# Designing a nanobody against a germin-like protein

The target is a germin-like protein from land plants (Embryophyta): MALLQYPPGTVNPPHTHPRGTELLFIIEGTLEVGLVDTTNKLFTNVLYKGDIFAFPKGLVHFQINNDKYQTVTALAAFSSSNAGLVRLPNTLFNSSAPISDEVLEISFGVSGDVVKALRAQFA

The starting nanobody: DVQLQASGGGSVQAGGSLRLSCVASQNLDLFTTLGWYRQVPGSQRERVALINILGPLYAGSVEGRFTISRDNAKNSIYLQMNNLKPEDSAVYYCRALAMQQYWGQGTQVTVSS

Modelled complex:
Amino acid sequence: MALLQYPPGTVNPPHTHPRGTELLFIIEGTLEVGLVDTTNKLFTNVLYKGDIFAFPKGLVHFQINNDKYQTVTALAAFSSSNAGLVRLPNTLFNSSAPISDEVLEISFGVSGDVVKALRAQFA
Amino acid sequence: DVQLQASGGGSVQAGGSLRLSCVASQNLDLFTTLGWYRQVPGSQRERVALINILGPLYAGSVEGRFTISRDNAKNSIYLQMNNLKPEDSAVYYCRALAMQQYWGQGTQVTVSS
Repeated sequence: MALLQYPPGTVNPPHTHPRGTELLFIIEGTLEVGLVDTTNKLFTNVLYKGDIFAFPKGLVHFQINNDKYQTVTALAAFSSSNAGLVRLPNTLFNSSAPISDEVLEISFGVSGDVVKALRAQFA
Repeated sequence: DVQLQASGGGSVQAGGSLRLSCVASQNLDLFTTLGWYRQVPGSQRERVALINILGPLYAGSVEGRFTISRDNAKNSIYLQMNNLKPEDSAVYYCRALAMQQYWGQGTQVTVSS
């Protein structure tokens, strides 16, 4: 299990745990969460103190603390001691050997200037 | 695809008791958190009681007076409210949390002095 804190206004960006389902328990505060299933359907929820919520293995999900002043405290438990983590923005724009500009430009339908700007956020 | 039907509200004098019921259209084991919230006009909904695999959790203002319970055979959750106070007057909503959250329609509780 891991103790998590979400300071005011912060986001845990879209990510997956490829090998484990995550169970999130809200200790204190109010946390907005989202999850996208394999049909590209977005589910969003506001979680309150005492809520338990599951992020199924492999699905893209995120958390955001929209509160202006309060830190959210939560516990996470995984179905595997080796659940893994793929942080999508970092994987796409800050892999150790870069994904080519051509792949990213075509994949997102954007110009090279946009790809350069996105990479720069992670330099 | 999940419906929650709340009932059992009403008017009672301070010191009295009420029992709220909420019937789910699905087996309660599908939900990771079940609970009751309340709201007075002009305020946000506030947690009253919930139950999850760790057991029940109560708001401080109702601890010792309210008891949440569940009956899986009836797909129902309950809130036993004892020693009611005027500040307990609110619309009470049941809530079930799975992949989505689901809310009942609410039941009015009015406690007169």

Every structure and binding outcome here is a computed prediction, with no experimental measurement behind it.

## The CDRs along the target's strands

What happens with the binder substitutions T33->S in CDR1 and R95->Y in CDR3, numbering each chain sequentially?

Result: The variant ranks worse than the starting design, which remains the baseline. Binder R95 forms a salt bridge with target D51, hydrogen-bonds to the backbone of target V46 and lies against target Y48. Tyrosine trades these for packing and a neutral hydrogen bond with D51. Binder S33 also hydrogen-bonds to D51, and binder L57 and Q101 gain contacts. Losing the charge pair may outweigh those gains, though either substitution could contribute.

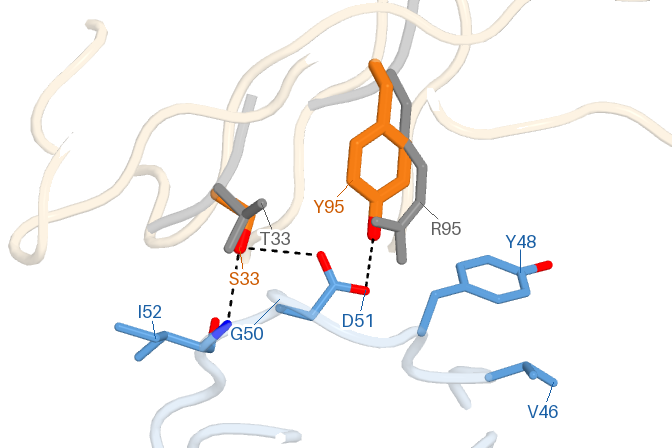
T33->S and R95->Y near target V46, Y48, D51 and I52, with old side chains in gray, new ones in orange and target residues in blue. Here and below, any dashes link polar atoms that lie close in one sampled model; the text goes by what most predictions agree on, which may be fewer bonds.

How does the binder fare with N52->M in CDR2 and Q100->Y in CDR3?

Result: Computed binding goes down sharply. In the baseline, binder N52 hydrogen-bonds to the backbone of target G50 and touches target I52, while binder Q100 rests on target F43. Methionine lacks asparagine's amide, and tyrosine adds a bulky ring. The variant cannot be placed reliably on the target, so neither explanation can be checked.

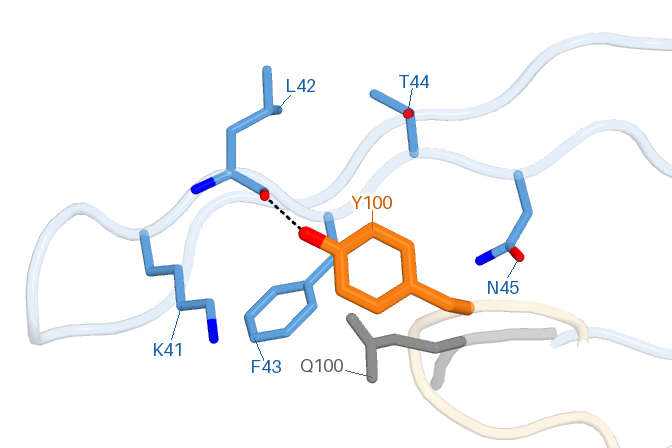
Q100->Y beside the target stretch from K41 to N45.

What about two substitutions within CDR2, L50->F and N52->I?

Result: This pair ranks far worse, and its position on the target is uncertain. Binder L50 sits against target G50, which has no side chain, so a phenyl ring might crowd the target's backbone. Isoleucine at binder position 52 also removes the amide that can bond to that glycine.

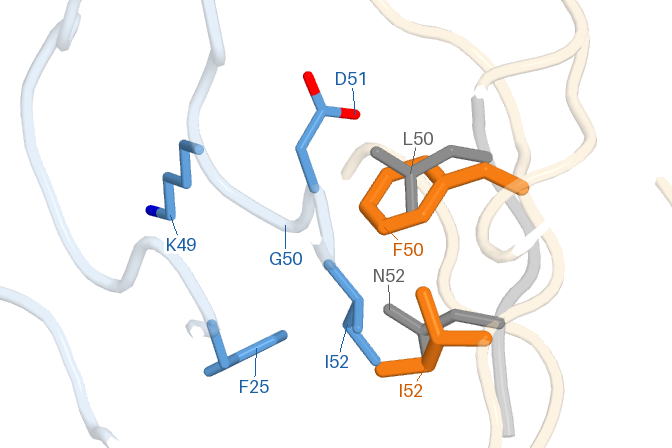
L50->F and N52->I with target F25, K49, G50, D51 and I52.

What does T33->Q do on its own?

Result: Computed binding goes down a long way. Binder T33 nestles against target D51 and hydrogen-bonds to the backbone of target I52. Glutamine is also polar, but it is longer and more flexible. No dependable complex emerges, and a plausible reading is that there is too little room for it.

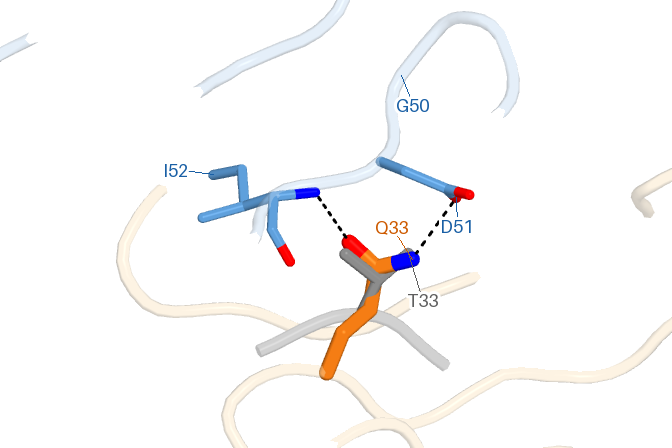
T33->Q next to target G50, D51 and I52.

How does T33->W work out alongside L97->M in CDR3?

Result: The variant ranks far worse, with no trustworthy bound arrangement. Tryptophan puts the largest side chain where binder T33 meets target D51. Methionine replaces the branched binder L97, which fits against target L47, D51 and F53. Crowding at position 33 would agree with the glutamine variant, but the leucine's shape may matter too.

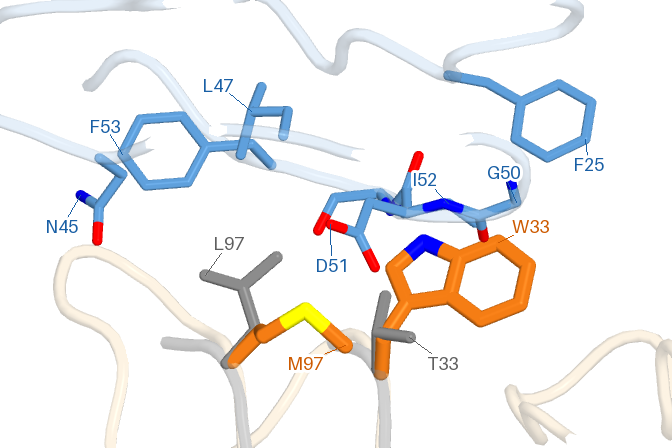
T33->W and L97->M, overlaid on the baseline's pose, near target L47, D51, I52 and F53.

Further along CDR3, what is the effect of Q101->R?

Result: Computed binding goes down steeply. Binder Q101 makes a backbone hydrogen bond to target N45, which arginine could in principle keep. Yet the prediction gives no reliable placement for this variant. The added length or charge may interfere, but the old contact does not explain the loss.

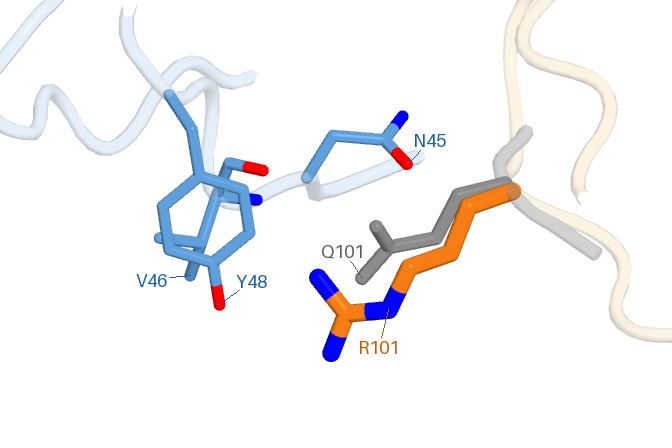
Q101->R alongside target N45, V46 and Y48.

What if T33->S is made alone, with binder R95 left in place?

Result: It ranks worse. Serine keeps threonine's packing with target D51 and its bond to the backbone of target I52, and even adds a hydrogen bond to D51. The missing methyl group may have filled space or steadied the side chain. An extra hydrogen bond does not guarantee a better design, partly because polar groups give up bonds to water to form one.

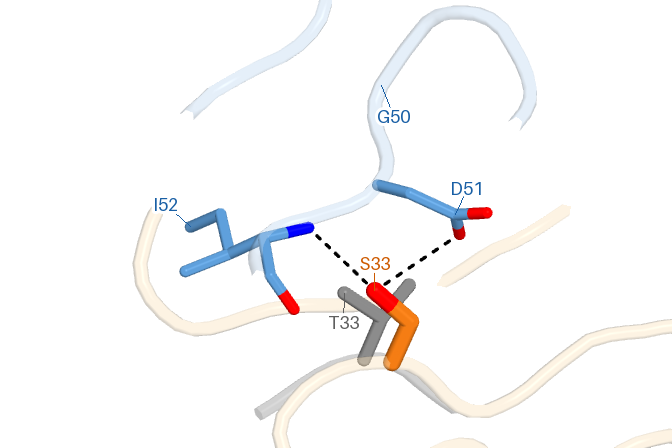
T33->S with target G50, D51 and I52.

## Around target F43 and G50

How does the design respond to L30->I in CDR1 and M99->I in CDR3?

Result: Computed binding goes up, and both substitutions enter the baseline. Binder position 30 has no lasting contact with the target before or after. Binder I99, like the methionine, lies against target L35 and F43 and makes a backbone hydrogen bond to target N45. A stiffer, branched side chain may cover this hydrophobic patch while giving up less freedom of movement. An indirect effect of I30 on CDR1 is also possible, so the credit cannot be assigned.

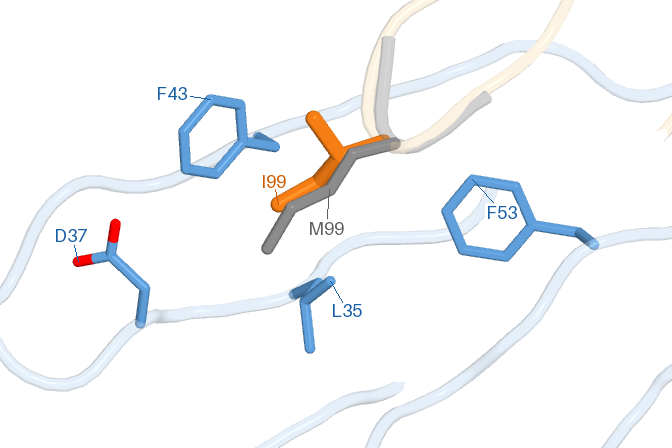
M99->I among target L35, D37, F43 and F53.

What comes of introducing a charge with N52->E?

Result: The variant ranks far worse than the new baseline and has no convincing bound position. Asparagine's amide can donate a hydrogen bond to the backbone of target G50, whereas charged glutamate can only accept one. It also brings a longer, charged group toward hydrophobic target I52. Loss of the amide is a likely cause, consistent with the methionine and isoleucine variants.

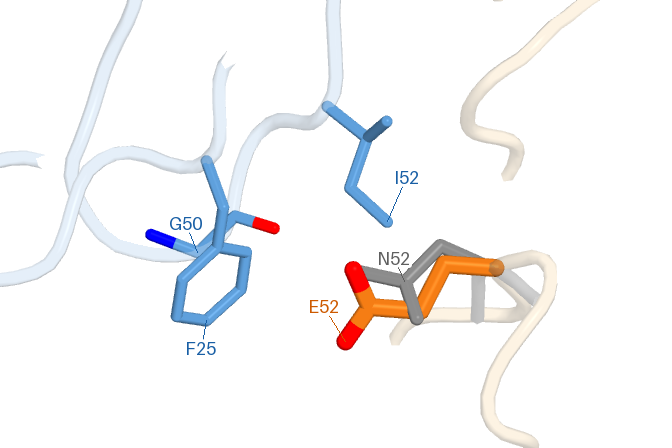
N52->E near target F25, G50 and I52.

And what does a shorter side chain, L50->V, do?

Result: This one ranks better, so V50 joins I30 and I99 in the baseline. Valine still touches target G50. Nearby, binder framework residue R47 now packs against target K49 despite their like charges, and binder I53 eases away from target I52. The smaller residue may let this face settle differently against the target, which would fit the poor showing of the variant with phenylalanine here.

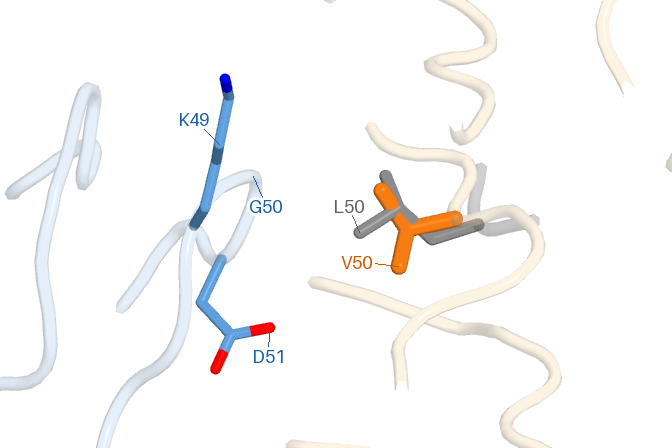
L50->V facing target K49, G50 and D51.

What happens when I99->D puts an acid in CDR3?

Result: Computed binding goes down markedly. Aspartate keeps the backbone bond to target N45 and the contact with target F43, but no longer reaches target L35. Binder L54 also loses a contact it has in the baseline with target I52. A carboxylate is costly to strip of water, and this nonpolar patch probably offers little in return.

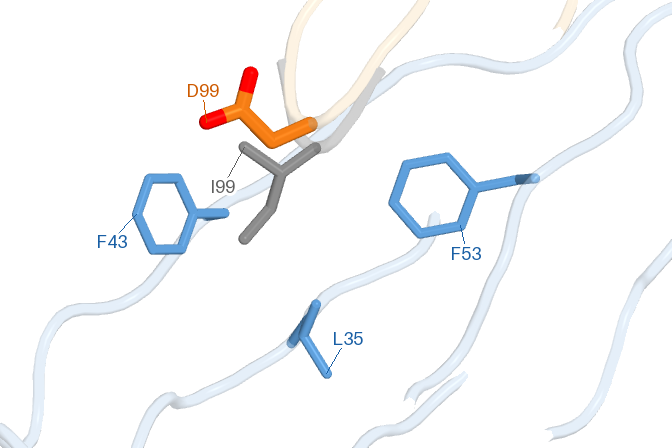
I99->D against target L35, F43 and F53.

## The target strand from D51 to F53

How does an aromatic ring do in the substitution L97->F?

Result: It ranks far worse. Binder L97 is surrounded by target L47, D51 and F53, and the phenylalanine variant yields no credible complex. Both side chains are hydrophobic, so size and shape are the likelier issue: a broad, rigid ring may not fit where leucine does.

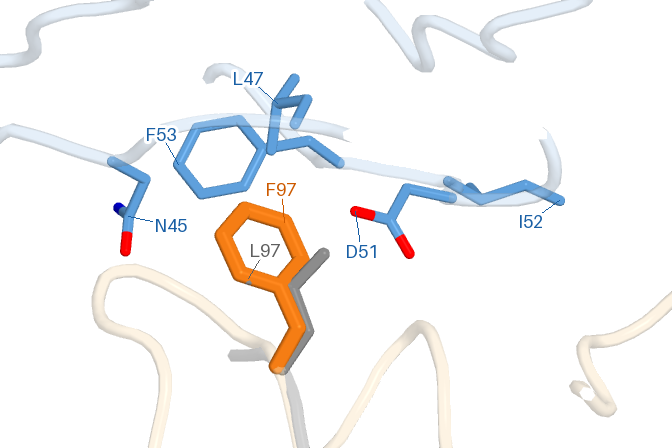
L97->F, superimposed on the baseline's pose, with target N45, L47, D51, I52 and F53.

What follows from combining T32->R in CDR1 with R95->I in CDR3?

Result: Computed binding goes down heavily, and the binder's placement becomes unclear. Binder T32 touches target I52 and hydrogen-bonds to its backbone, a close approach that may not suit a long arginine. Isoleucine cannot reproduce binder R95's salt bridge to target D51. The net charge is unchanged, which suggests that an arginine in another loop is no substitute.

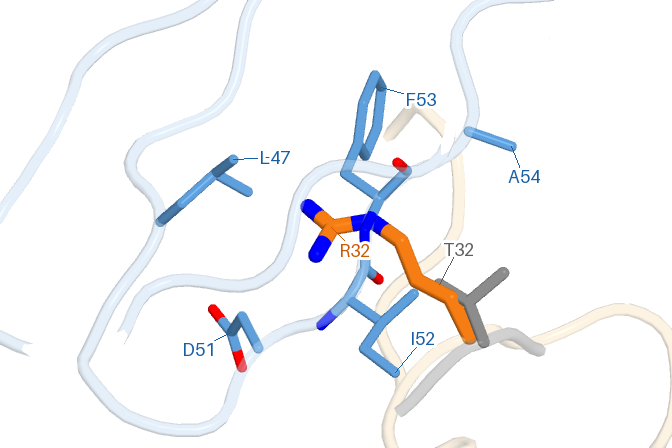
T32->R, laid over the baseline's pose, near target L47 and D51 through A54.

Where does T33->L together with Q100->H land?

Result: The pair ranks far worse, without a dependable model of the complex. Leucine is larger than binder T33 and has no hydroxyl to offer near target D51 and I52. Histidine changes the residue resting on target F43. Its share is unknown, but every variant that enlarges binder position 33 has fared similarly.

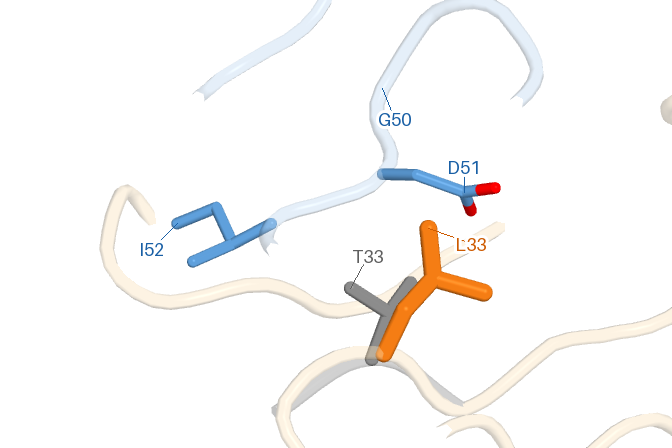
T33->L, placed on the baseline's pose, beside target G50, D51 and I52.

## CDR2 near target I52 and CDR3 near target F43

What is the effect of the polar substitution I53->N in CDR2?

Result: Computed binding goes down. Binder I53 only grazes target I52 in this baseline, and asparagine does the same. The contacts do not account for the difference, although isoleucine might help hold the loop's shape.

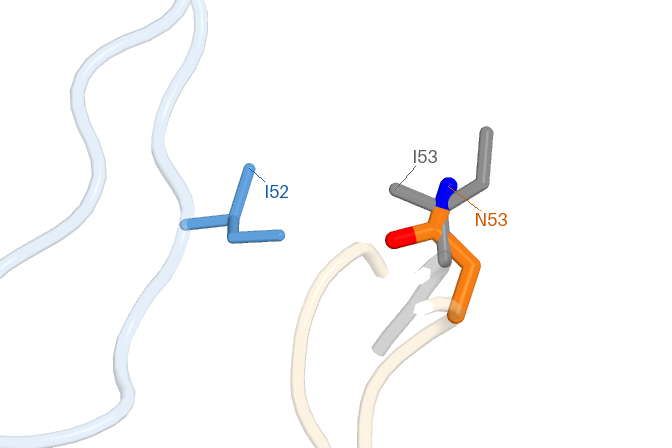
I53->N next to target I52.

How do L54->F in CDR2 and I99->V in CDR3 perform together?

Result: The variant ranks about the same, and the baseline is kept. Phenylalanine covers target F25 and I52 as binder L54 does. Valine retains the contact with target F43 and the backbone bond to target N45 but loses target L35, while binder I53 regains its packing with target I52. Both substitutions may be neutral, or their effects may cancel.

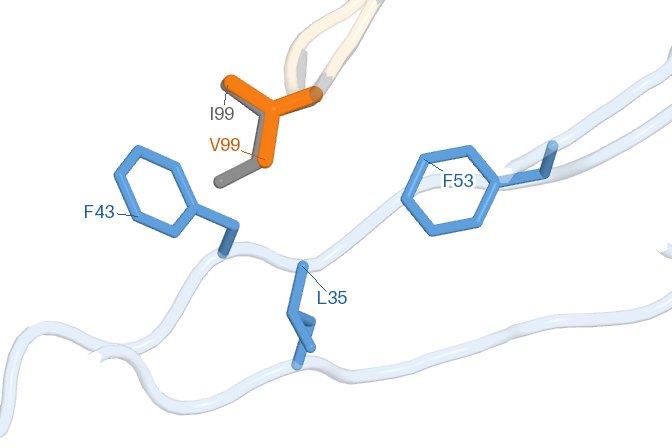
I99->V with target L35, F43 and F53.

What if CDR3 carries both L97->M and Q100->Y?

Result: Computed binding goes down greatly, and no bound arrangement can be trusted. The pair alters the leucine that meets target L47, D51 and F53, along with the glutamine on target F43. Each substitution has appeared in another variant that ranks far worse, but neither has been tried alone, so the blame stays unresolved.

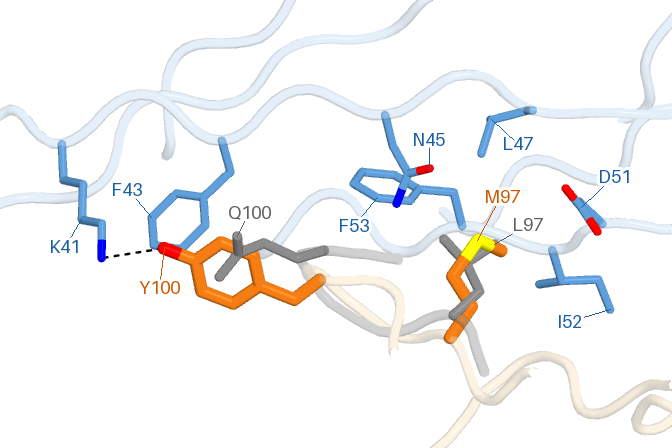
L97->M and Q100->Y near target F43, N45, L47, D51 and F53.

How does I53->Y compare with the baseline?

Result: It ranks worse. Tyrosine makes fuller contact with target I52 than binder I53 does, but neighbouring binder L54 loses its own contact with that residue. Since asparagine also ranks worse here, the loop may prefer isoleucine's shape regardless of how much it touches the target.

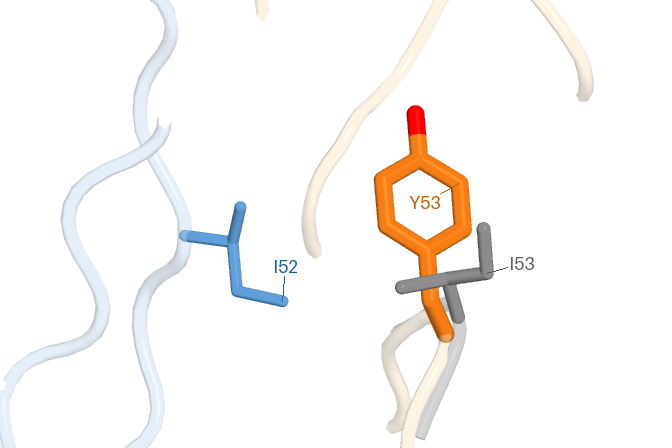
I53->Y beside target I52.

What does trimming a CDR3 side chain with Q100->S do?

Result: Computed binding is essentially unchanged, and the baseline keeps Q100. Glutamine leans on target F43, whereas serine only brushes target F43 and N45. That packing therefore seems to contribute little, although tolerance of a small residue does not imply room for a ring.

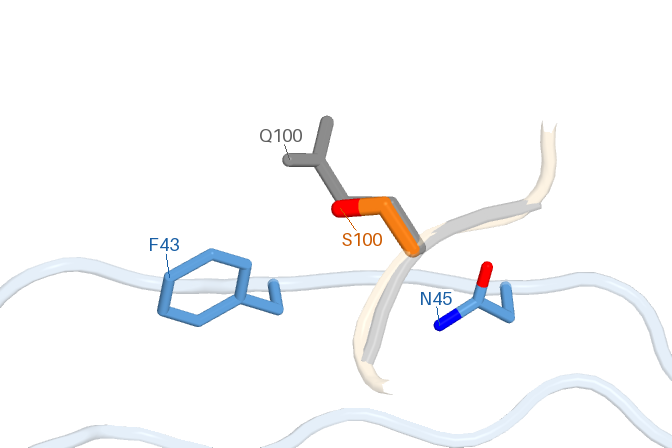
Q100->S near target F43 and N45.

## The whole interface

The best design overall carries L30->I, L50->V and M99->I. It ranks far better than the start, and its interface is predicted with moderate confidence.

Its sequence: DVQLQASGGGSVQAGGSLRLSCVASQNLDIFTTLGWYRQVPGSQRERVAVINILGPLYAGSVEGRFTISRDNAKNSIYLQMNNLKPEDSAVYYCRALAIQQYWGQGTQVTVSS

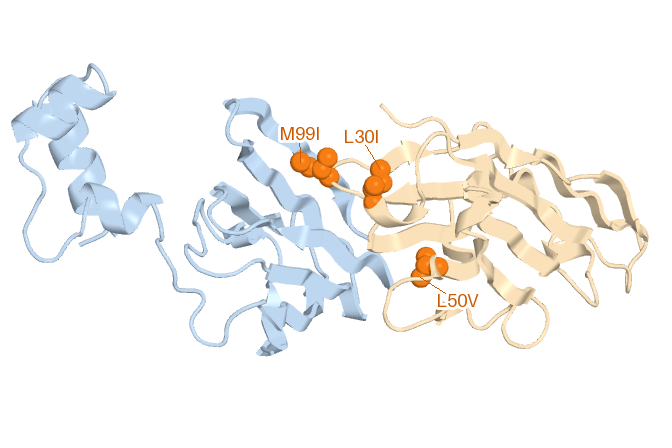
The final complex, with the target in pale blue, the binder in pale orange and the side chains that differ from the start as orange spheres.

## What this target wants from a binder

Along target G50 to I52, the predictions favor short polar side chains that can hydrogen-bond to the backbone: binder T32, T33 and N52. Position 33 is especially particular, since serine and glutamine each rank worse on their own. Binder R95 supplies the positive partner for target D51, although it, like T32, is only ever replaced as part of a pair.

Around those polar contacts, the predictions favor hydrophobic residues of the right size. That means binder L97 against target L47 and F53, a nonpolar residue such as binder I99 on target L35 and F43, and a small valine at binder position 50 over target G50. Binder L54 covers target F25 and I52, and the untested framework residue Y37 meets target Y48. Binder I53 and Q101 are best kept, for reasons their contacts do not reveal, while position 100 accepts serine.

For predicted binding, the things to avoid are acids at binder positions 52 and 99, larger side chains at 33, phenylalanine at 97 and arginine at 101. Rings at binder positions 50 and 100 are also suspect, though that evidence comes only from paired substitutions. Overall, the predictions favor keeping the polar contacts intact and making modest adjustments to the hydrophobic side chains around them.